# Side-chain replacements in a minibinder against an AsnC-type protein

The target is an HTH asnC-type domain-containing protein, and the binder is a helical minibinder of 86 residues.

Target sequence: MQNAVKLDEIDHKIMNLLYENARISVSEIGRIISMTQPAVKERINKLEDQGVIAAYRTKFEPSKINQNIQAFIMFKTSQCSDFIQYCNAAPEVTDLYRISGEFNYMMKVMSDSMDSLAAFLDSLMQFGLSSPLIVLKSEFEEKLSF

Starting binder sequence: SNAAKAMVAEFRRLARLYQQRADALGDPESALISQYLNMLARQYDKVGRGNARAVRDGDRDRARRRAERMRFIVLPMRGLERLYNQ

The two are predicted to dock like this:
């Protein structure tokens, strides 16, 4: 089996450390995996250049930024282009997926209240049919292992 | 209509049941479900009024779409009713 990028054991160790703490210093990584700081930095630069590290993002706690209400919305629309553009412009929509099935999209929405969620659902009526699913608890997100 | 009012009452009744559970057990998930069911009740009522207007206006496509929407608002409530009875 061929991959576009070949990753070795050292790469995996660095990726795991960055996954646990993206602010970990090159110095600390070097101490943990017994490598020099220049060698660690060169590896990280290659991971970035190759696109293995796609981005560095800060994760915020939703309850601390008034985004306590989370919902997945299954959506059915024949107005795909207009719908995608609307969702892209909407600050409430954090994710939008084209999916197989009767509902052809799924989106994740974050809101500060049920009233705000209801208003957003109302605004979607122009594009089609929504079936909202309120998130009761997030057990884990973005779980990865290298 | 009487049927639409009866359905809204079902949403509100289930919301009250979940709220009572939340109060008795200190369960934040039940409280969230109660708030959600009340929101769904408002959505159902609003879409139902629009459906009645579409029917009166003879707009068959709009009436059909609104009726379908009302059905998809009921589905989450039925799931939560099932969960409550477990």
């Amino acid at each position: 089996m061929q991959n576009a990028v070949k990753l070795d054991e050292i790469d995996h160790k660095i990726m795991n450390l960055l996954y646990e703490n993206a602010r970990i210093s090159v110095s600390e990584i070097g101490r943990i995996i017994s490598m020099t700081q220049p060698a660690v930095k060169e590896r990280i630069n290659k991971l970035e250049d190759q696109g293995v590290i796609a981005a560095y993002r800060t994760k915020f706690e939703p309850s601390k930024i008034n985004q306590n209400i989370q919902a997945f919305i299954m959506f059915k629309t024949s107005q795909c282009s207009d719908f995608i553009q609307y969702c892209n412009a909407a600050p409430e929509v954090t994710d939008l997926y084209r999916i197989s099935g009767e509902f052809n999209y799924m989106m994740k929405v974050m809101s500060d209240s049920m009233d705000s969620l209801a208003a957003f659902l109302d605004s979607l009526m122009q594009f089609g049919l929504s079936s909202p699913l309120i998130v009761l608890k997030s057990e884990f997100e973005e779980k990865l292992s290298f | 209509s009487n049927a639409a009012k009866a359905m809204v009452a079902e949403f509100r009744r289930l919301a009250r049941l979940y709220q009572q559970r939340a109060d008795a057990l200190g369960d934040p998930e039940s409280a969230l479900i109660s708030q959600y069911l009340n929101m769904l009740a408002r959505q159902y009522d609003k879409v139902g009024r629009g459906n009645a207007r579409a029917v009166r206006d003879g707009d068959r496509d709009r009436a059909r779409r609104r009726a379908e929407r009302m059905r998809f608002i009921v589905l989450p409530m039925r799931g939560l009713e099932r969960l409550y009875n477990q």

The site on the target comprises a helix, from Met114 to Met125, and the strand that follows, from Leu129 to Ile134. Lys76 and the loop residues Glu102, Phe103 and Leu136 lie nearby. The binder meets this surface with its second and third helices.

All structures and outcomes here are computed predictions, and none has been checked by experiment. Each variant is made from and compared with the working design, the best so far, which at first is the starting sequence.

## 1. Y36E

Binder Tyr36, in helix 2, rests against target Met114, Pro132 and Ile134 and hydrogen-bonds to the Pro132 backbone. With glutamate in its place, the variant is predicted to be the weaker binder. No reliable bound structure emerges, but a plausible cause is the cost of burying a charge among nonpolar side chains. Tyr36 stays.

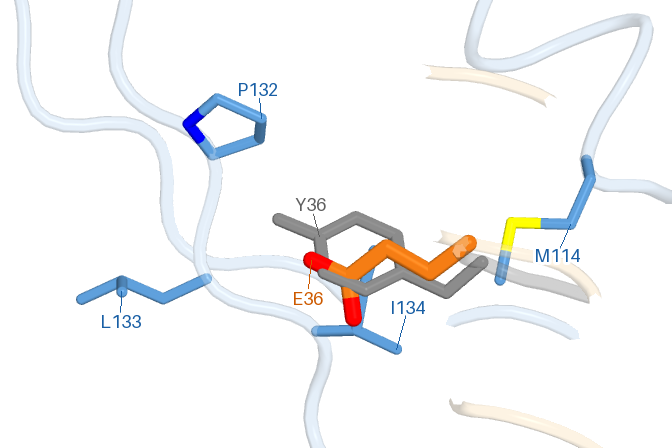
Y36E, with the old side chain in gray, the new one in orange, and target Met114, Pro132, Leu133 and Ile134 in blue. Only one of the repeated predictions is pictured each time, with dashes for its possible hydrogen bonds; the text counts only contacts that most of the models share.

## 2. F72I

Binder Phe72, in helix 3, lies against target Phe103 and Leu129. Replacing it with isoleucine is modelled as an affinity-neutral change. Ile72 touches target Leu129 and Ser131, while binder Leu32 and Met39 lose target Ile134 and Leu117, respectively. A nonpolar side chain apparently serves here without a ring, but the working design keeps Phe72.

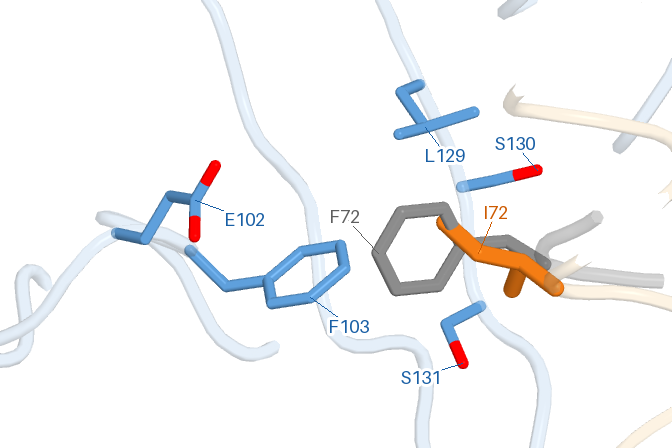
F72I beside target Phe103, Leu129 and Ser131.

## 3. K46R

Binder Lys46, in helix 2, forms a salt bridge with target Asp122. With arginine here, predicted affinity roughly matches that of the working design. Arg46 makes the same bridge, suggesting that either positive side chain will do. Lys46 is retained.

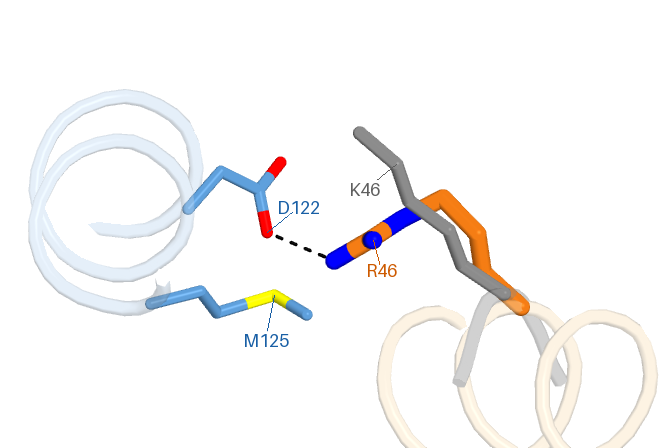
K46R near target Asp122 and Met125.

## 4. A9R and Q35R

Arginine replaces both binder Ala9, in helix 1 and without lasting target contact, and Gln35, in helix 2 against target Met114. The variant is predicted to bind neither more strongly nor more weakly. Arg9 finds no steady partner, and Arg35 still touches Met114, probably through its hydrocarbon stem. Neither replacement is carried forward.

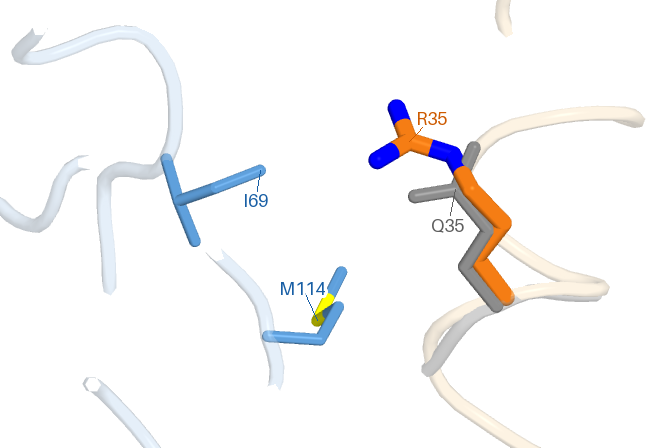
Q35R with target Ile69 and Met114.

## 5. R42K

Binder Arg42, in helix 2, pairs with the negative charge of target Asp115. The change to lysine is computed to be about neutral for affinity. Lys42 holds no steady target contact, so the bridge appears to add little, as is common for charge pairs exposed to water. Arg42 stays.

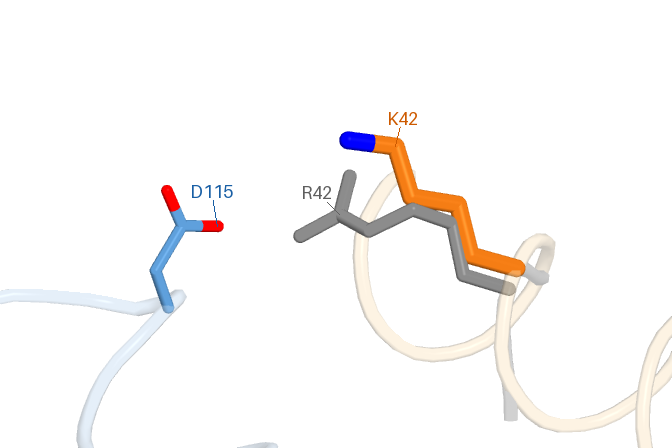
R42K next to target Asp115.

## 6. F72D

Aspartate replaces binder Phe72, the ring against target Phe103 and Leu129. Predicted affinity decreases relative to the working design, and the binder cannot be placed on the target with confidence. Since isoleucine is tolerated, the likely problem is a short, charged group facing nonpolar neighbours, more than the missing ring. Phe72 remains.

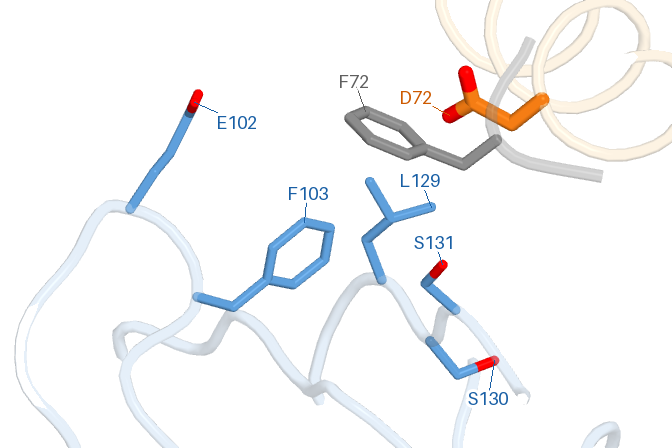
F72D with target Glu102, Phe103 and Leu129.

## 7. Y36W and M39F

Binder Tyr36, against target Met114, Pro132 and Ile134, becomes tryptophan. One turn along, Met39, against target Leu117, Ala118 and Leu121, becomes phenylalanine. This variant is the weaker binder in the prediction and is set aside. Its bound arrangement is uncertain. Two enlarged neighbours may crowd the interface, though neither can be blamed alone.

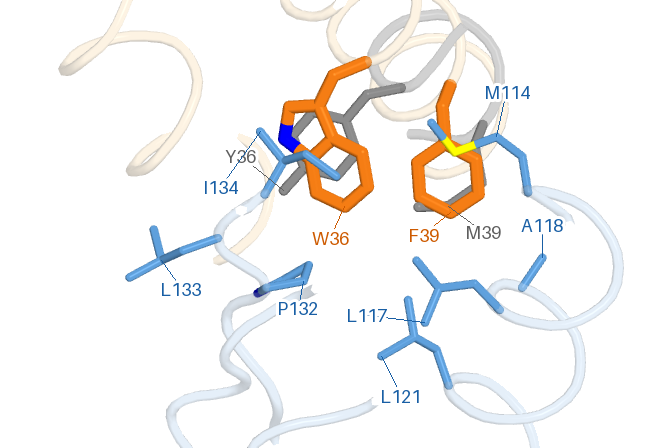
Y36W and M39F among target Met114, Leu117, Ala118, Leu121, Pro132 and Ile134.

## 8. E68V

Binder Glu68, in helix 3, bridges to target Lys76 and touches Leu129, but also sits near the like charge of target Glu102. Valine here is predicted to be an affinity-neutral replacement. Val68 only grazes Leu129, and binder Leu32 loses target Ile134. Removing an attraction and a repulsion together may leave little net effect. Glu68 is kept.

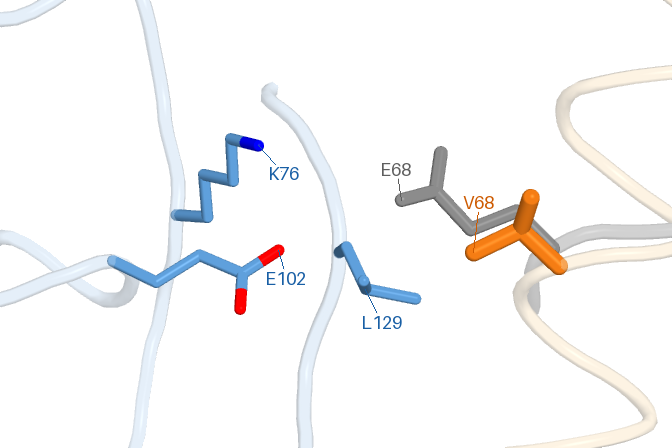
E68V near target Lys76, Glu102 and Leu129.

## 9. E68D

Aspartate shortens binder Glu68 while keeping its charge, at the position facing target Lys76, Glu102 and Leu129. Computed affinity is about level with the working design, which stays unchanged. Asp68 lacks the salt bridge and just brushes Leu129. Together with valine, this suggests that little depends on position 68.

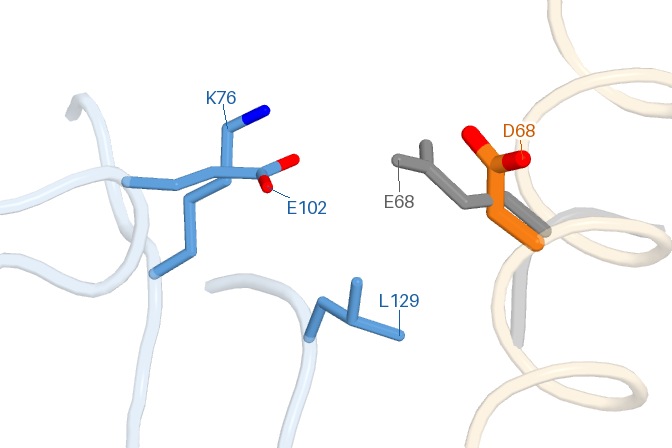
E68D near target Lys76, Glu102 and Leu129.

## 10. R69Q

Binder Arg69, in helix 3, hydrogen-bonds to the backbone of target Met125 and Gly128 and leans on Met125 and Leu129. The glutamine variant is predicted to be by far the stronger binder, and it becomes the working design.

Gln69 hydrogen-bonds to the backbone of target Ser130 instead. Binder Gln43 gains contact with target Ala118, and binder Val47 and Arg66 with target Met125, although binder Leu32 loses target Ile134. The shorter amide probably suits the strand backbone while letting both binder helices settle against the target helix.

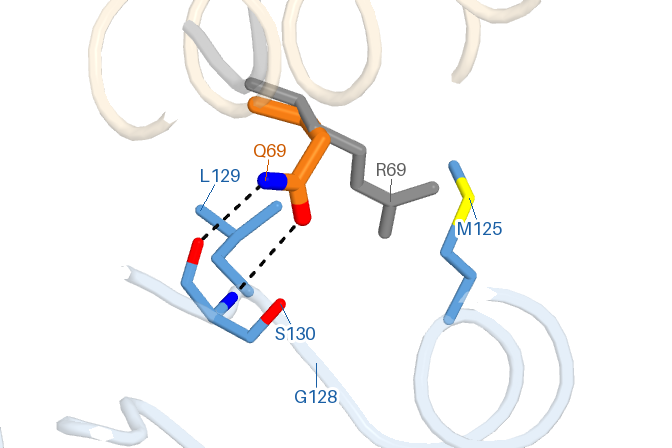
R69Q with target Met125, Gly128, Leu129 and Ser130.

## 11. I33Y

Binder Ile33, in helix 2, touches target Leu136. Replacing it with tyrosine is modelled as a strongly affinity-reducing change. Tyr33 still meets Leu136, but binder Glu29 no longer does. That small difference hardly explains so large a drop; perhaps the ring fits poorly beside the target loop. Ile33 stays.

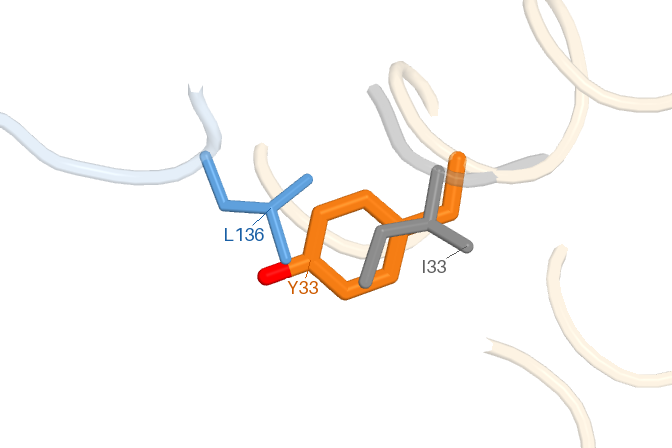
I33Y beside target Leu136.

## 12. E29P and Q35R

In helix 2, binder Glu29, against target Leu136, becomes proline, and Gln35, against target Met114, becomes arginine. Predicted affinity roughly matches the working design, and neither replacement is kept. Arg35 still reaches Met114, whereas Pro29 has no lasting target contact. The contact made by Glu29 therefore seems dispensable, making its loss an unlikely explanation for I33Y.

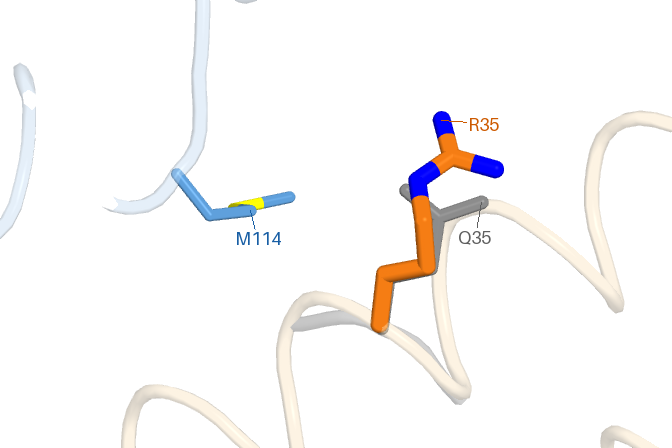
Q35R beside target Met114.

## 13. Y36F

In the working design, binder Tyr36 touches target Met114 and Ile134 and hydrogen-bonds to the Pro132 backbone. Phenylalanine removes only its hydroxyl. The variant is the stronger binder by prediction, so Y36F joins R69Q in the working design.

Phe36 nestles against target Met114, Pro132, Leu133 and Ile134, and binder Leu32 regains Ile134. A fully nonpolar ring seems to fit this patch well enough to outweigh the lost hydrogen bond, which agrees with the poor result for glutamate.

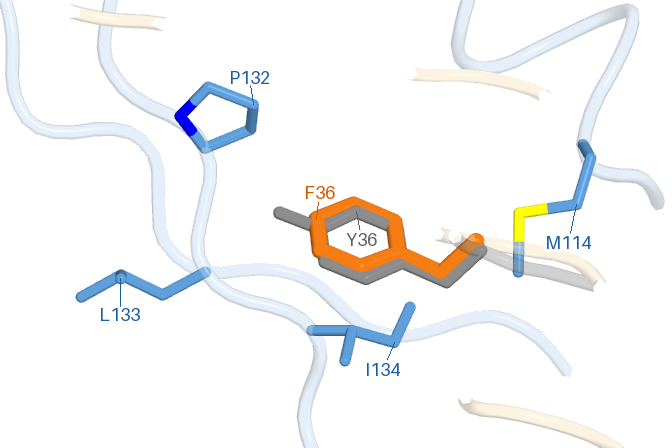
Y36F among target Met114, Pro132, Leu133 and Ile134.

## 14. Q69I

Binder Gln69 now touches target Leu129 as well as bonding to the Ser130 backbone. The change to isoleucine is computed to reduce affinity sharply, so Gln69 stays.

Ile69 contacts target Met125 and Leu129, but its side chain cannot hydrogen-bond, which is the likely cost. Binder Phe72 gains target Ser130, while binder Phe36, Arg66 and Glu68 lose target Leu133, Met125 and Lys76, respectively.

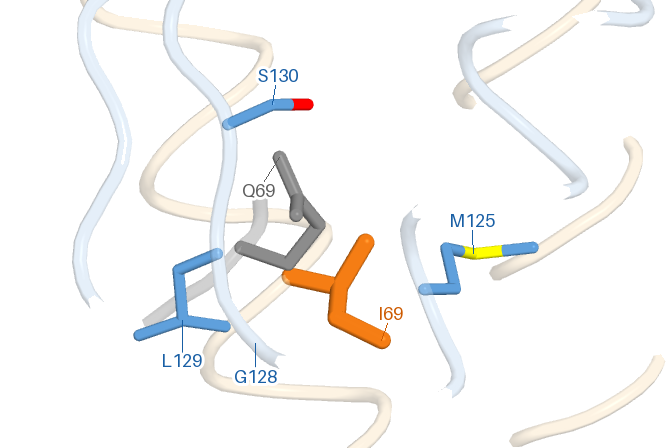
Q69I with target Met125, Gly128, Leu129 and Ser130.

## 15. L32A and K46A

Alanine replaces two helix 2 residues: binder Leu32, against target Ile134 and Leu136, and Lys46, bridged to target Asp122. Predicted affinity falls far below that of the working design, and both replacements are dropped.

Ala32 merely grazes target Met114 and Ala46 has no steady partner, although binder Gln43 gains a hydrogen bond to the target Ala118 backbone. The lost nonpolar contact, the lost bridge or both could be responsible.

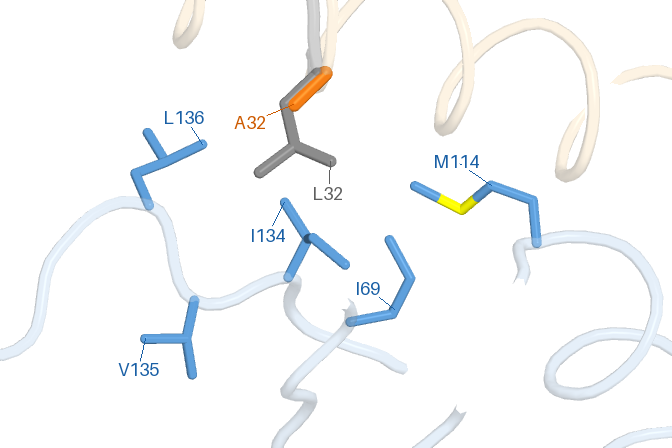
L32A with target Met114, Ile134 and Leu136.

## 16. R65F and R66L

In helix 3, binder Arg65, which just brushes target Leu129, becomes phenylalanine, and Arg66, against target Met125, becomes leucine. The variant is predicted to bind more strongly, and both replacements enter the working design.

Phe65 covers target Met125, Gly128 and Leu129, Leu66 only skims Met125, and binder Glu68 loses its bridge to target Lys76. Burying a ring where the target helix turns into the strand is a plausible benefit, but the effects of the two replacements cannot be separated.

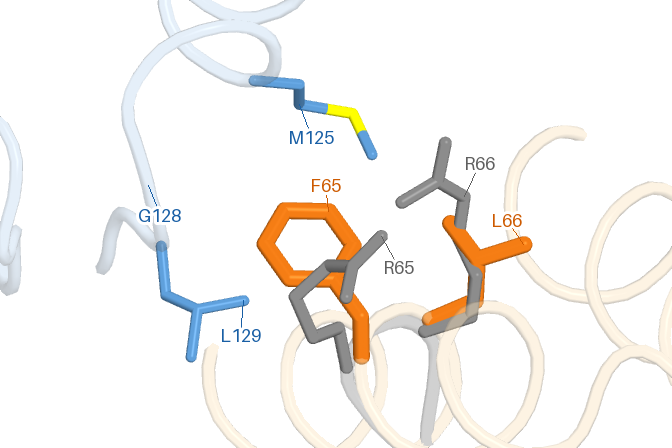
R65F and R66L beside target Met125, Gly128 and Leu129.

## 17. I33Y and R71P

Binder Ile33, against target Leu136, becomes tyrosine, while Arg71 in helix 3, now bridged to target Glu102, becomes proline. The pair is modelled as strongly affinity-reducing and is not kept.

Tyr33 touches target Ile134 and Leu136, and binder Glu29 gains target Lys137, but Pro71 has no steady partner. Binder Phe36 and Gln69 lose target Leu133 and Met125, respectively, and binder Glu68 is no longer close to Glu102. Proline may disturb the helix, yet I33Y causes a large predicted drop alone, so the share due to R71P is unknown.

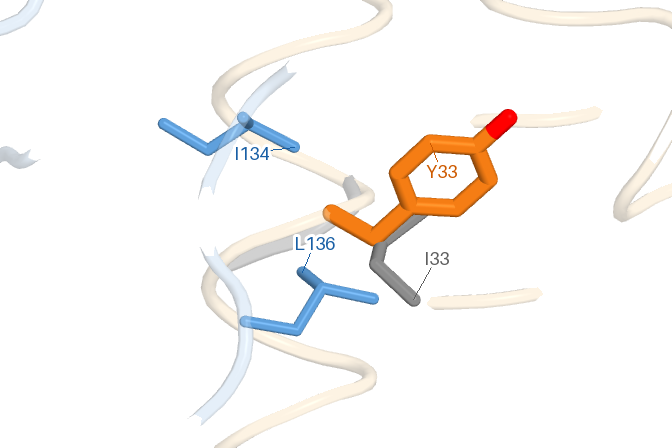
I33Y beside target Ile134 and Leu136.

## 18. Q69H

Histidine replaces binder Gln69, which here touches target Met125 and Leu129 and bonds to the Ser130 backbone. Computed affinity decreases greatly relative to the working design, so Gln69 remains.

His69 keeps both side-chain neighbours but lacks the hydrogen bond. Binder Glu68 and Phe72 gain target Lys76, while binder Leu32, Gln43 and Phe65 lose target Leu136, Ala118 and Met125, respectively. Polarity alone seems insufficient: of the residues tried here, only glutamine bonds to Ser130.

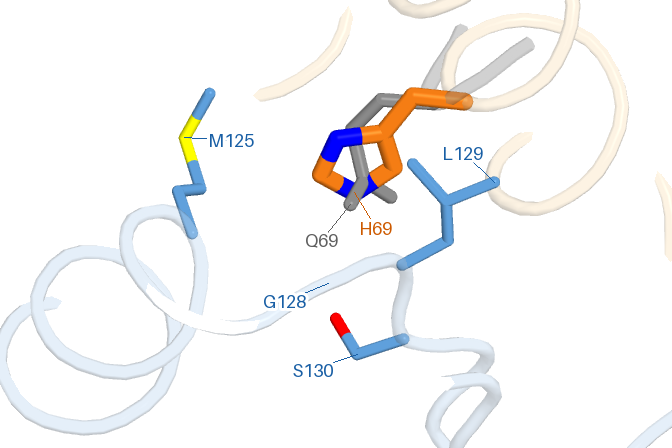
Q69H with target Met125, Gly128, Leu129 and Ser130.

## 19. M39F and F65Q

Binder Met39, against target Met114, Leu117, Ala118 and Leu121, becomes phenylalanine. Binder Phe65, over target Met125, Gly128 and Leu129, becomes glutamine. The variant is predicted to be much the weaker binder, and the working design stands.

Phe39 keeps the same partners, but Gln65 scarcely reaches Met125 and Leu129. Binder Gln69 also loses target Met125, and binder Pro76 loses target Pro132. Lost nonpolar cover at 65, a rigid ring at 39 or both may explain the drop.

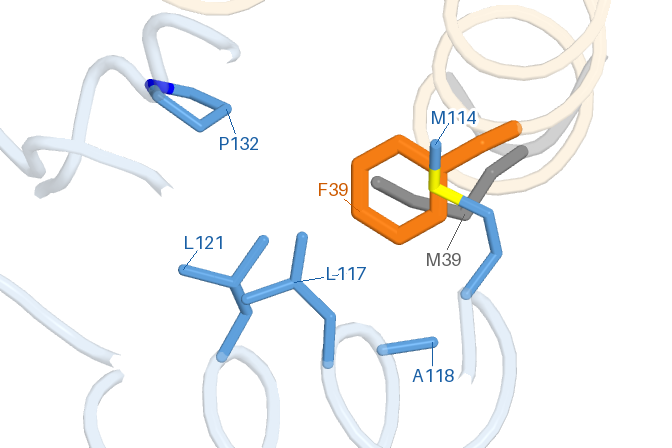
M39F among target Met114, Leu117, Ala118, Leu121 and Pro132.

## The final design

The best design of the series carries Y36F, R65F, R66L and R69Q. Its interface is modelled with confidence, and it is predicted to bind far more strongly than the starting design.

Final binder sequence: SNAAKAMVAEFRRLARLYQQRADALGDPESALISQFLNMLARQYDKVGRGNARAVRDGDRDRARFLAEQMRFIVLPMRGLERLYNQ

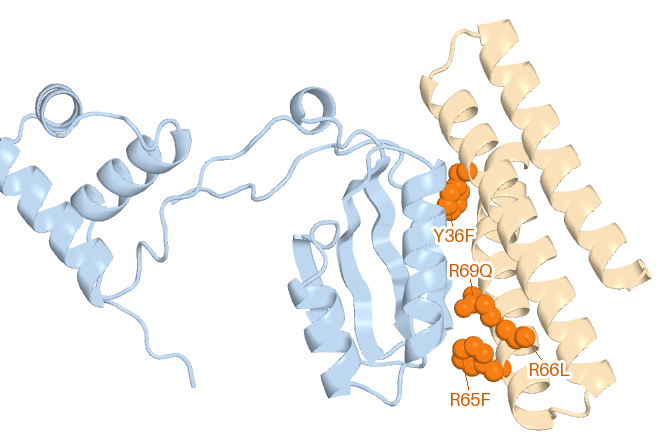
The whole final complex, with the target in pale blue, the binder in pale orange and the side chains that differ from the start as orange spheres.

## What this target wants from a binder

The predictions favor a closely fitted nonpolar face with a well-placed hydrogen bond to the target strand. In binder helix 3, glutamine at 69 supplies that bond to target Ser130, and it fares far better than arginine, isoleucine or histidine. Phe65 and Leu66 are favored as a pair near target Met125. Position 72, by target Leu129, accepts phenylalanine or isoleucine.

In binder helix 2, the predictions prefer phenylalanine to tyrosine at 36, between target Met114 and the strand, and isoleucine to tyrosine at 33, beside target Leu136. They also support keeping Leu32, Met39 and a positive residue at 46 opposite target Asp122, although the evidence for needing these comes from paired replacements. Binder positions 9, 29, 35, 42 and 68 tolerate the replacements tried, even where a salt bridge disappears.

The predictions argue against acidic side chains at 36 or 72 and against tyrosine at 33. With less certainty, they also discourage enlarging 36 and 39 together or placing proline at 71.